Interviewer: The target is the hydrogenase maturation factor HypA from Eggerthella, with this sequence: MHEMALVHNVVEAVLEHAEDIGAKEVGAVLLTIGEGRDVVESFMQGLFAFLARGTVAERAKLVIRRVPYTVRCTCCGTVFPLNVRNASTWVCPHCAAERQYRLHAGMEFTIDRIQVVGDARLEQVG

The starting binder is a nanobody, numbered sequentially along its chain: QVQLVESGGGLVQAGASLRLSCAASGSIDSGSRYVYGWYRQAPGKQRELVAAIFGGDDTTNYADSVKGRFTISRDRAKNMVYLQMNSLKPEDTAVYYCNFAEFRRGPYTESWGQGTQVTVSS

Structure prediction before any mutation:
Amino acid sequence: MHEMALVHNVVEAVLEHAEDIGAKEVGAVLLTIGEGRDVVESFMQGLFAFLARGTVAERAKLVIRRVPYTVRCTCCGTVFPLNVRNASTWVCPHCAAERQYRLHAGMEFTIDRIQVVGDARLEQVG
Amino acid sequence: QVQLVESGGGLVQAGASLRLSCAASGSIDSGSRYVYGWYRQAPGKQRELVAAIFGGDDTTNYADSVKGRFTISRDRAKNMVYLQMNSLKPEDTAVYYCNFAEFRRGPYTESWGQGTQVTVSS
């Protein structure tokens, strides 16, 4: 999925949520993106700002957290980190099985939290 | 609906320059937000964003691999979008696609050209 579709979906979700709860300003949008997702983060930031202009999310910060790319050994069940650019990491550290693993984590794209700014008593900053 | 036609691709040597053109035709809704983009797809790879130019203010954004070498621009009167590619490398070899995306609450639409081949020999 291209960054344009991903960011569009984020903006739509943020605005729908803000409408549902009557928010006057969105302060932050917290995303989790796995390190296995090959995305251009600077473009995502720019497109979000562009699409959010003139909305309650105009000043929102887009905060991105990355999740390490990890796999589970299909031979022994050990979860271990894997660097796709370093073949020495393609071996299970527990049982030495080579290239015998399945994705465990690191391909996520999720909206974790939408933080709103409104009444001073309800103000939240992530 | 917006239609896009690319031109300007070809075979060049490393270090050369090319300018790609994208002719856009059709109508854009008044007040919509839109983005023109250049994407490329090398053999065996996924299509990737190269450069984008945002409607309204013409703010630009680039993939790291092309920053400082490629420039996206547009001619609003002619409905043309350009990609100036300087200091070309063999790894820039790909089919280059013009893209138009139009955003509104709810609707998201994209239009793609058919692509133009760029081949950079060493």
């Amino acid at each position: 999925m291209h960054e344009m579709a991903l960011v569009h979906n984020v903006v739509e979700a943020v605005l729908e949520h803000a409408e549902d709860i009557g928010a006057k300003e969105v302060g932050a949008v917290l995303l989790t993106i796995g390190e296995g997702r090959d995305v251009v983060e600077s473009f995502m930031q720019g497109l979000f700002a562009f699409l959010a202009r003139g909305t309650v999310a105009e000043r929102a910060k887009l905060v991105i957290r990355r999740v390490p790319y990890t796999v589970r050994c299909t031979c022994c069940g050990t979860v271990f980190p894997l660097n796709v650019r370093n073949a020495s990491t393609w071996v299970c550290p527990h049982c030495a099985a080579e290239r015998q693993y399945r994705l465990h984590a690191g391909m996520e794209f999720t909206i974790d939290r939408i933080q709103v700014v409104g009444d001073a008593r309800l103000e939240q900053v992530g | 609906q917006v239609q896009l036609v690319e031109s300007g691709g070809g075979l060049v040597q490393a270090g050369a320059s090319l300018r790609l053109s994208c002719a856009a035709s059709g109508s854009i809704d008044s007040g919509s937000r839109y983005v023109y983009g250049w994407y490329r797809q090398a053999p065996g790879k996924q299509r990737e964003l190269v450069a984008a130019i945002f409607g309204g203010d013409d703010t630009t954004n680039y993939a790291d691999s092309v920053k400082g070498r490629f420039t996206i621009s547009r001619d609003r009167a002619k409905n043309m979008v350009y990609l100036q590619m300087n200091s070309l490398k063999p790894e820039d070899t790909a089919v280059y696609y013009c893209n138009f995306a139009e955003f509104r609450r709810g609707p998201y639409t994209e239009s793609w050209g058919q692509g133009t081949q760029v081949t950079v020999s060493s």

Designer: All structures and all changes in binding here are computed, and none has been confirmed by measurement.

Interviewer: The first round changes the binder's phenylalanine 54 to arginine and tyrosine 108 to phenylalanine. What does that do to the strength of the complex?

Designer: It is predicted to weaken it greatly. In the starting design, Phe54 in CDR2 lies against the target's Phe43, Gly46, Leu47 and Phe50, while Tyr108 in CDR3 rests on the target's Met4, Ala5 and His8. The variant has no reliable placement, so its contacts are unknown. A charge on that greasy patch is a plausible problem, but the swaps come together, and both are dropped.

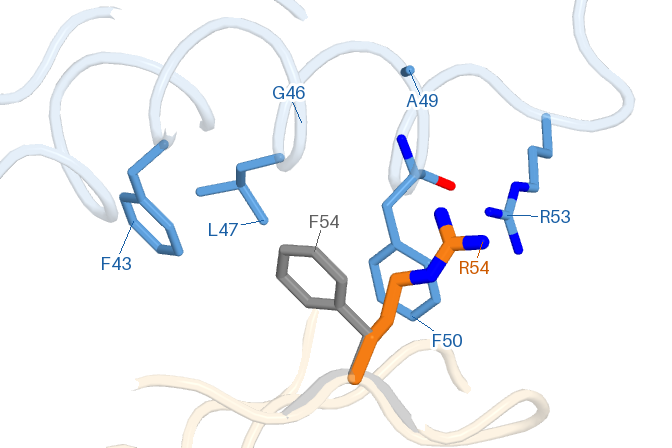
Phenylalanine 54 to arginine, overlaid on the earlier pose near the target's Phe43, Leu47 and Phe50, with the old side chain gray, the new one orange and target residues blue. Each close-up shows one of several predicted models, with close polar atoms joined by dashes; some don't hold up in repeat predictions, and the text doesn't count them.

Interviewer: How would you characterise the impact of valine 35 to leucine with phenylalanine 103 to arginine?

Designer: The modelled bound state is strongly destabilised. Val35 in CDR1 normally touches the target's Met4 and Phe50, and Phe103 in CDR3 sits among its Met4, His8, Leu47 and Leu51. Again no trustworthy pose emerges. Arginine may suit those mostly nonpolar surroundings poorly, or leucine may crowd them. The starting design stays.

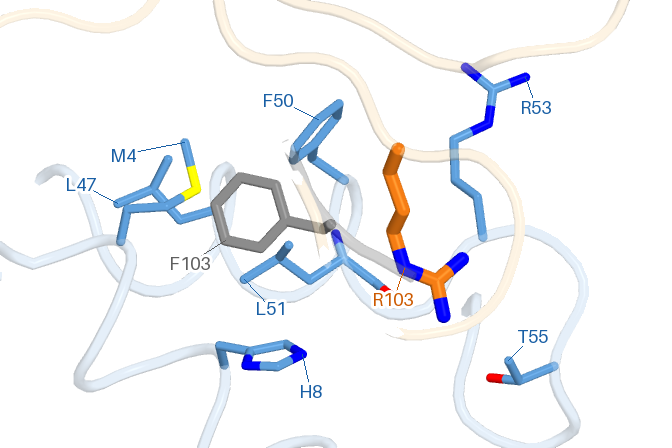
Phenylalanine 103 to arginine, with the target's Met4, His8, Leu47 and Leu51.

Interviewer: Does alanine 52 to tyrosine give the binder better affinity?

Designer: Yes, better predicted affinity. Ala52 in CDR2 reaches only the target's Phe43, whereas tyrosine reaches Leu47 too. In the framework, the binder's Leu49 gains the target's Met4, and its Ala63 gains Phe43. There are losses: the binder's Phe54 leaves Phe43, its Phe103 leaves Leu47, and its Arg33 gives up a hydrogen bond to the target's Leu51 backbone. The ring seems to fill the hydrophobic patch well enough to outweigh them. This becomes the best design so far.

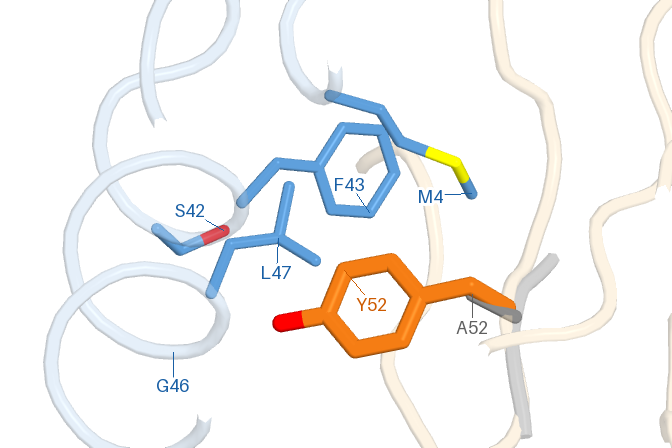
Alanine 52 to tyrosine, with the target's Met4, Phe43 and Leu47.

Interviewer: Does phenylalanine 54 to leucine strengthen the binder's hold on the target?

Designer: Yes, the prediction is stronger binding. Phe54 now touches the target's Leu47 and Phe50, and leucine keeps only Phe50, so the contacts alone don't explain the gain. Perhaps a smaller hydrophobic side chain fits more comfortably with Tyr52 nearby. Leu54 is carried forward along with Tyr52.

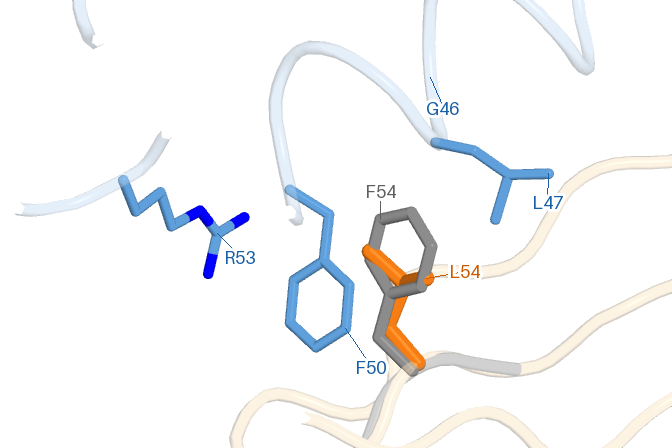
Phenylalanine 54 to leucine, with the target's Leu47 and Phe50.

Interviewer: Does glycine 106 to arginine strengthen or weaken the complex?

Designer: It weakens it in the prediction. Gly106 in CDR3 hydrogen bonds through its backbone to the target's Glu12. Arginine forms a salt bridge with that glutamate instead, and the binder's Arg105 comes away from the target's Leu15. The new charge pairing apparently doesn't repay those losses in this version of the loop, so glycine stays.

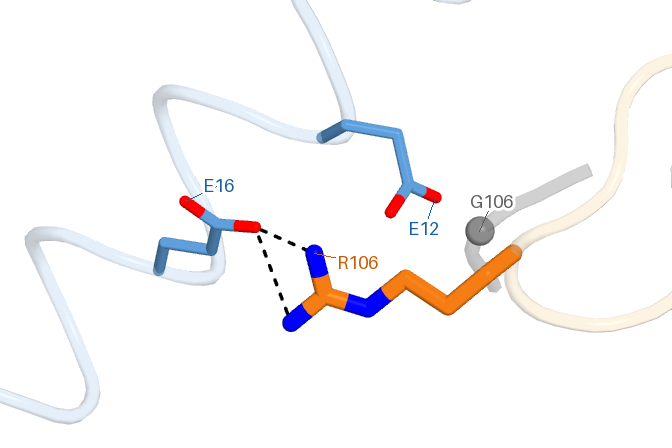
Glycine 106 to arginine, with the target's Glu12 and Glu16.

Interviewer: What do valine 35 to asparagine and leucine 54 to valine do to the complex?

Designer: They are expected to weaken it severely. In the best design so far, Val35 touches the target's Met4, Leu47 and Phe50, but asparagine retains only Met4. Val54 still meets Phe50. The binder's Tyr52 gains a hydrogen bond to the target's Leu47 backbone, while its Leu49 loses Met4. I suspect the polar amide on a hydrophobic surface, though the shorter Val54 could contribute. Neither is kept.

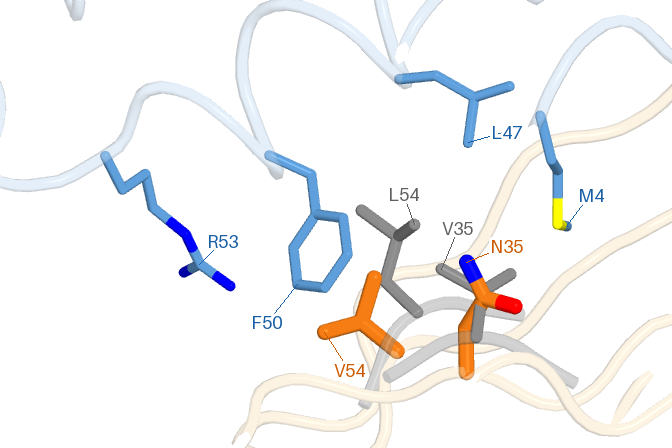
Valine 35 to asparagine and leucine 54 to valine, with the target's Met4, Leu47 and Phe50.

Interviewer: How do tyrosine 52 to alanine and tyrosine 108 to isoleucine affect the bound state?

Designer: The computed bound state is much less stable. Ala52 no longer reaches the target's Leu47, and the binder's Asn61 loses a hydrogen bond to the target's Ser42 backbone. Ile108 touches the same target residues as the tyrosine: Met4, Ala5 and His8. That makes position 52 the more visible suspect without clearing isoleucine. Both tyrosines stay.

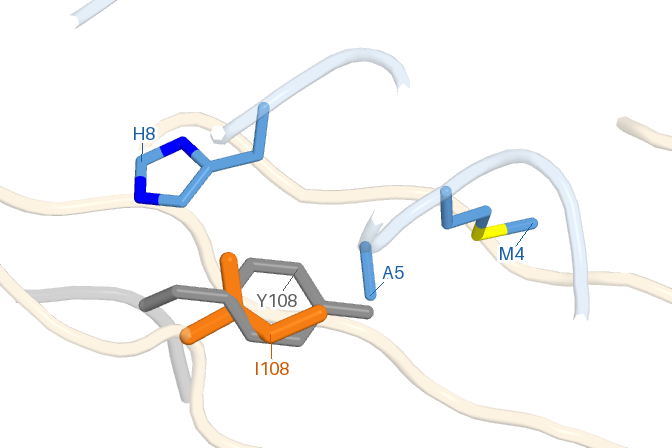
Tyrosine 108 to isoleucine, with the target's Met4, Ala5 and His8.

Interviewer: Does arginine 105 to alanine give better affinity than the best design so far?

Designer: No, predicted affinity is poorer. Arg105 in CDR3 forms salt bridges with the target's Glu12 and Glu19 and leans on its Leu15. Alanine has neither the charge nor the reach, and makes no lasting contact. The binder's Arg104 and Gly106 also lose backbone hydrogen bonds to the target's His8 and Glu12, respectively. Arginine seems to anchor the loop, and it stays.

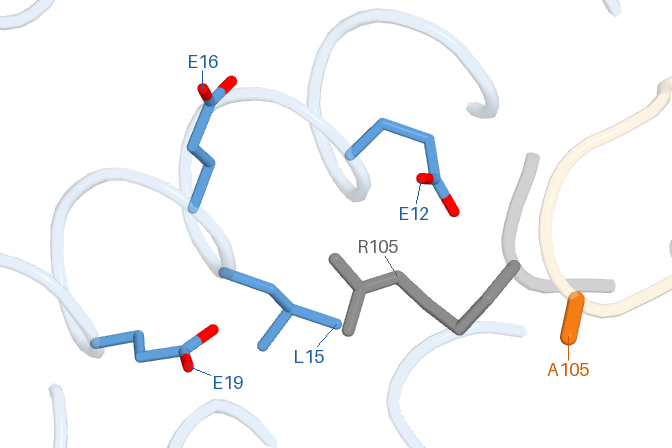
Arginine 105 to alanine, with the target's Glu12, Leu15 and Glu19.

Interviewer: Does tyrosine 34 to methionine, together with arginine 105 to alanine, strengthen binding?

Designer: No, modelled binding gets far weaker. Ala105 again loses the salt bridges, and position 34 in CDR1 only grazes the target's Phe50 with either side chain. Yet the binder's Leu49 and Phe103 both lose the target's Met4. The drop exceeds that of Ala105 alone, so methionine seems to add a cost, perhaps by supporting the binder's own structure less well. Both are discarded.

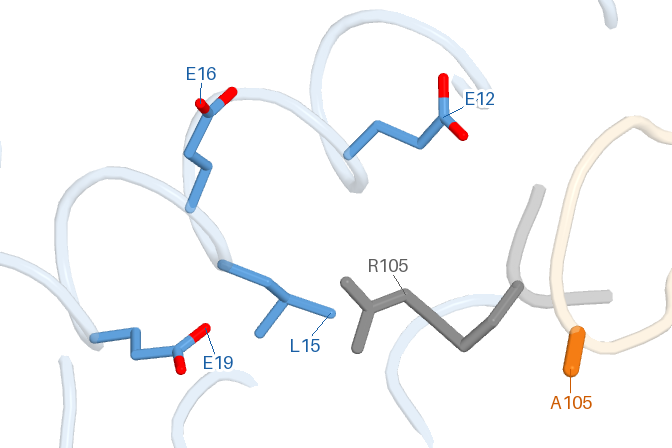
Arginine 105 to alanine, with the target's Glu12, Leu15, Glu16 and Glu19.

Interviewer: Does tyrosine 108 to phenylalanine, by itself, strengthen or weaken the complex?

Designer: Neither, according to the prediction. The ring still covers the target's Met4, Ala5 and His8, so the hydroxyl looks dispensable. That points toward Arg54 as the trouble in the first round, although the surrounding design has since changed. With nothing gained, Tyr108 remains.

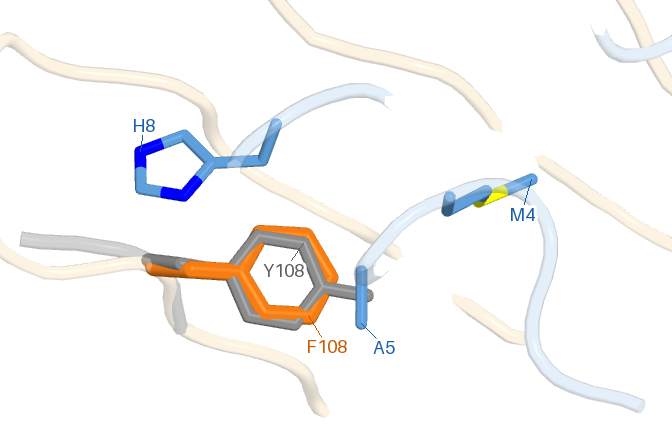
Tyrosine 108 to phenylalanine, with the target's Met4, Ala5 and His8.

Interviewer: And what does tyrosine 108 to alanine do to its strength?

Designer: It is predicted to weaken it greatly. Alanine keeps the target's His8 but loses Met4 and Ala5. The binder's backbone hydrogen bond to His8 shifts from Arg104 to Gly106, and its Val35 loses the target's Leu47. Taken with the phenylalanine result, this suggests that position 108 needs bulk to cover this helix. Alanine is dropped.

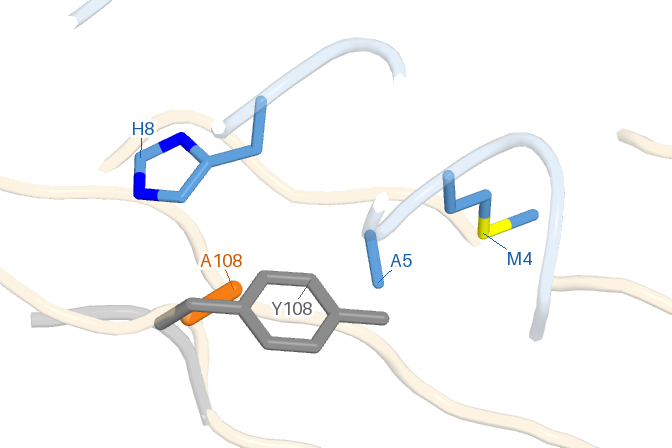
Tyrosine 108 to alanine, with the target's Met4, Ala5 and His8.

Interviewer: How would you characterise the impact of threonine 109 to serine?

Designer: The modelled bound state is about as stable as before. Neither side chain at this CDR3 position keeps up a contact with the target, so removing a methyl group probably matters little. The binder's Arg33 loses touch with the target's Leu51 at no evident cost. Threonine stays.

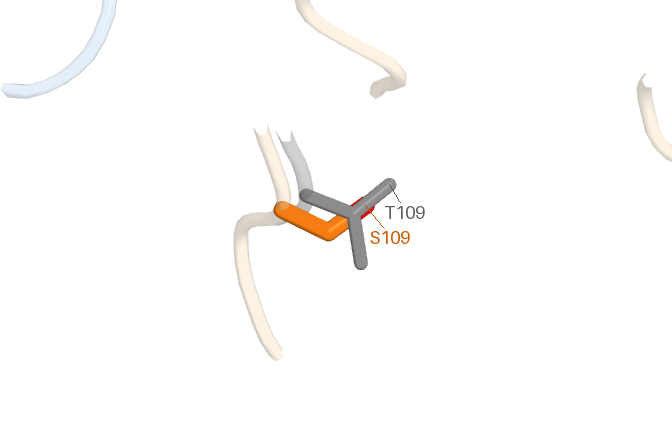
Threonine 109 to serine, with no target residue near enough to draw.

Interviewer: Do leucine 54 to methionine and arginine 105 to histidine improve affinity?

Designer: No, the expected affinity is far poorer. Met54 meets the target's Phe50 as leucine does. Histidine, shorter than arginine and usually uncharged, loses the target's Glu12, Glu19 and Leu15. The binder's Asn61 and Arg104 also lose hydrogen bonds. This fits a need for a long, positive side chain at 105, though methionine may share the blame. Neither is kept.

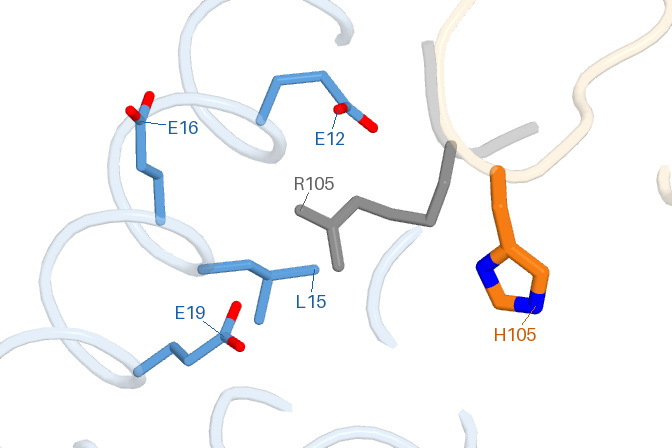
Arginine 105 to histidine, with the target's Glu12, Leu15 and Glu19.

Interviewer: Does glycine 106 to arginine, paired with proline 107 to serine, strengthen the hold?

Designer: Yes, predicted binding is stronger. Pro107 only brushes the target's His8, whereas Ser107 makes a backbone hydrogen bond to it. This time Arg106 preserves the backbone bond to the target's Glu12, and the binder's Arg105 settles against that glutamate. The binder's Lys45 also comes near the target's Arg85, a potentially repulsive pairing.

Arg106 alone does worse on the same parent design, so the change at 107 makes the difference, perhaps by freeing the backbone from proline's ring. Serine isn't tried alone, so whether arginine helps is unknown. Both enter the best design so far.

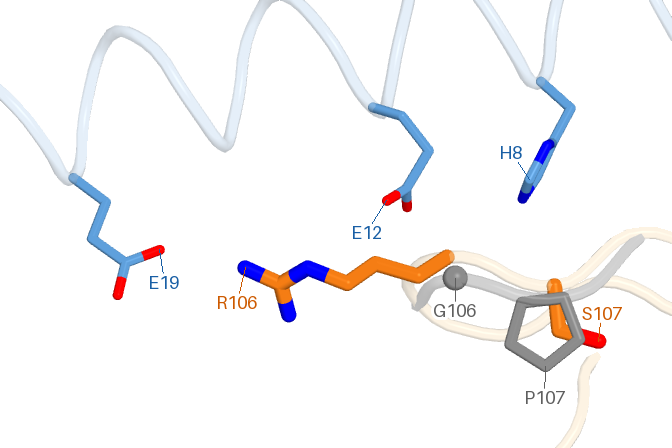
Glycine 106 to arginine and proline 107 to serine, with the target's His8, Glu12 and Glu19.

Interviewer: Does tyrosine 52 to alanine, alone, strengthen or weaken this complex?

Designer: It weakens the modelled complex sharply. Position 52 keeps the target's Phe43 but loses Leu47. The binder's Leu49, Asn61 and Ala63 lose the target's Met4, Ser42 and Phe43, respectively. Its Phe103 regains Leu47, but gains like that don't compensate. Tyrosine appears to support a whole neighbourhood of contacts, and it stays.

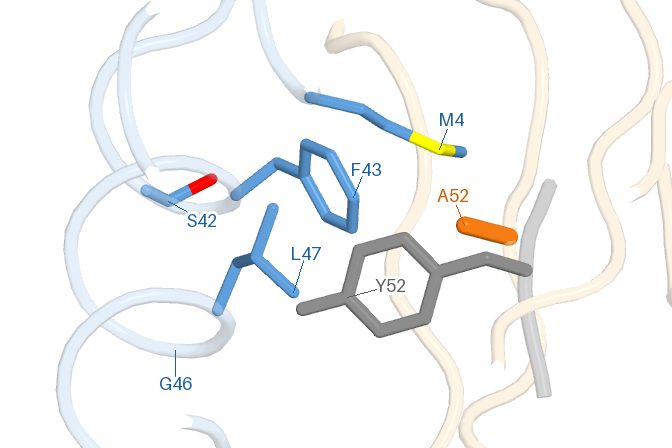
Tyrosine 52 to alanine, with the target's Met4, Ser42, Phe43 and Leu47.

Interviewer: What does tyrosine 52 to isoleucine do?

Designer: It also brings a large predicted weakening. Isoleucine touches the target's Phe43 and Leu47 just as tyrosine does, and the binder's Arg106 even gains a salt bridge to the target's Glu16, though its Leu49 again loses Met4. The contacts explain little of so large a drop. A long, flat ring may fit here in a way that a branched side chain cannot. Tyr52 remains.

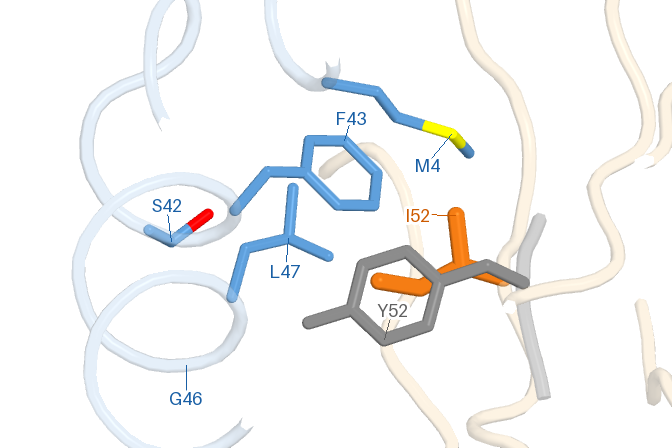
Tyrosine 52 to isoleucine, with the target's Met4, Phe43 and Leu47.

Interviewer: How does serine 107 to leucine affect the bound state?

Designer: Its computed stability is essentially unaltered. Leucine makes the same backbone hydrogen bond to the target's His8. Since such different side chains perform alike, the earlier gain probably comes from removing proline rather than from serine's hydroxyl. Serine stays.

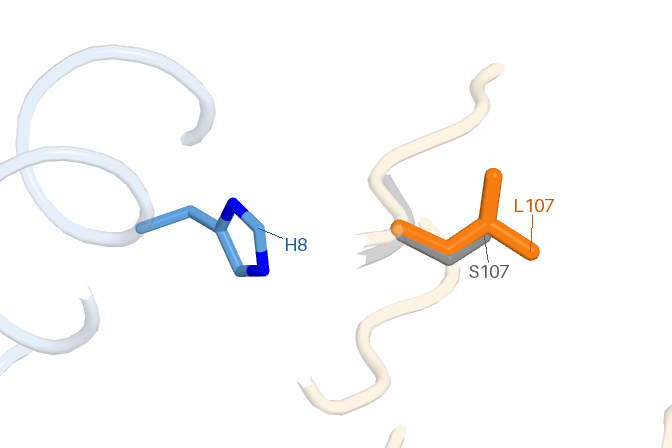
Serine 107 to leucine, with the target's His8.

Interviewer: Does tyrosine 34 to phenylalanine give better affinity?

Designer: No, predicted affinity is about equal. Either ring only skims the target's Phe50. The hydroxyl seems unnecessary, while the methionine result hints that the ring itself is useful. Tyr34 is retained.

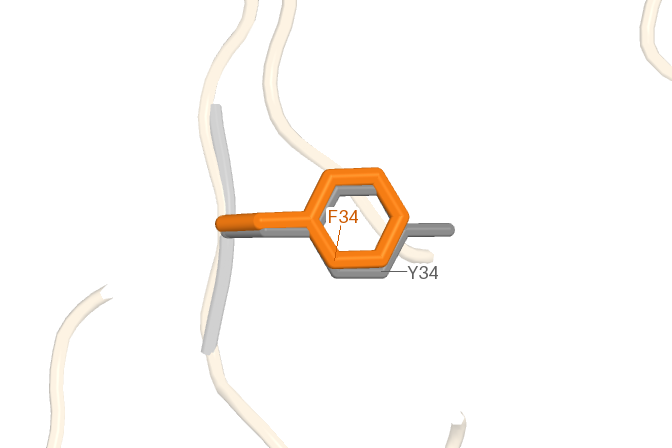
Tyrosine 34 to phenylalanine, with no target residue near enough to draw.

Interviewer: Which design is best overall?

Designer: The one carrying alanine 52 to tyrosine, phenylalanine 54 to leucine, glycine 106 to arginine and proline 107 to serine. It is predicted to bind far better than the start, with a confidently modelled interface. Its sequence is: QVQLVESGGGLVQAGASLRLSCAASGSIDSGSRYVYGWYRQAPGKQRELVAYILGGDDTTNYADSVKGRFTISRDRAKNMVYLQMNSLKPEDTAVYYCNFAEFRRRSYTESWGQGTQVTVSS

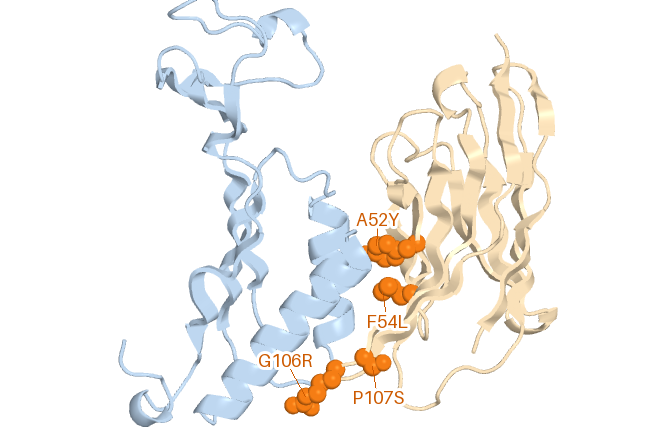
The whole final complex, with the target pale blue, the binder pale orange and the side chains that differ from the start as orange spheres.

Interviewer: So what does this target want from a binder?

Designer: The predictions favor close hydrophobic coverage of the target's Met4, Phe43, Leu47, Phe50 and Leu51. On the binder, that means tyrosine at 52 and leucine rather than phenylalanine at 54. Val35 and Phe103 look worth keeping nonpolar, though they are only changed in paired swaps. Position 108 does well with either tyrosine or phenylalanine against the target's Met4, Ala5 and His8.

Along the target's acidic helix, the predictions favor arginine at binder position 105, paired with the target's Glu12, and a CDR3 backbone able to hydrogen bond to the target's His8 and Glu12, with serine or leucine at 107. The binder's Arg33 and Asp57 hold the edge at the target's Arg53, but neither is varied.

They argue against alanine or isoleucine at 52, alanine at 105 or 108, and arginine at 106 while proline remains at 107. More tentatively, they disfavor losing the ring at 34 or putting charged or polar side chains on the hydrophobic patch.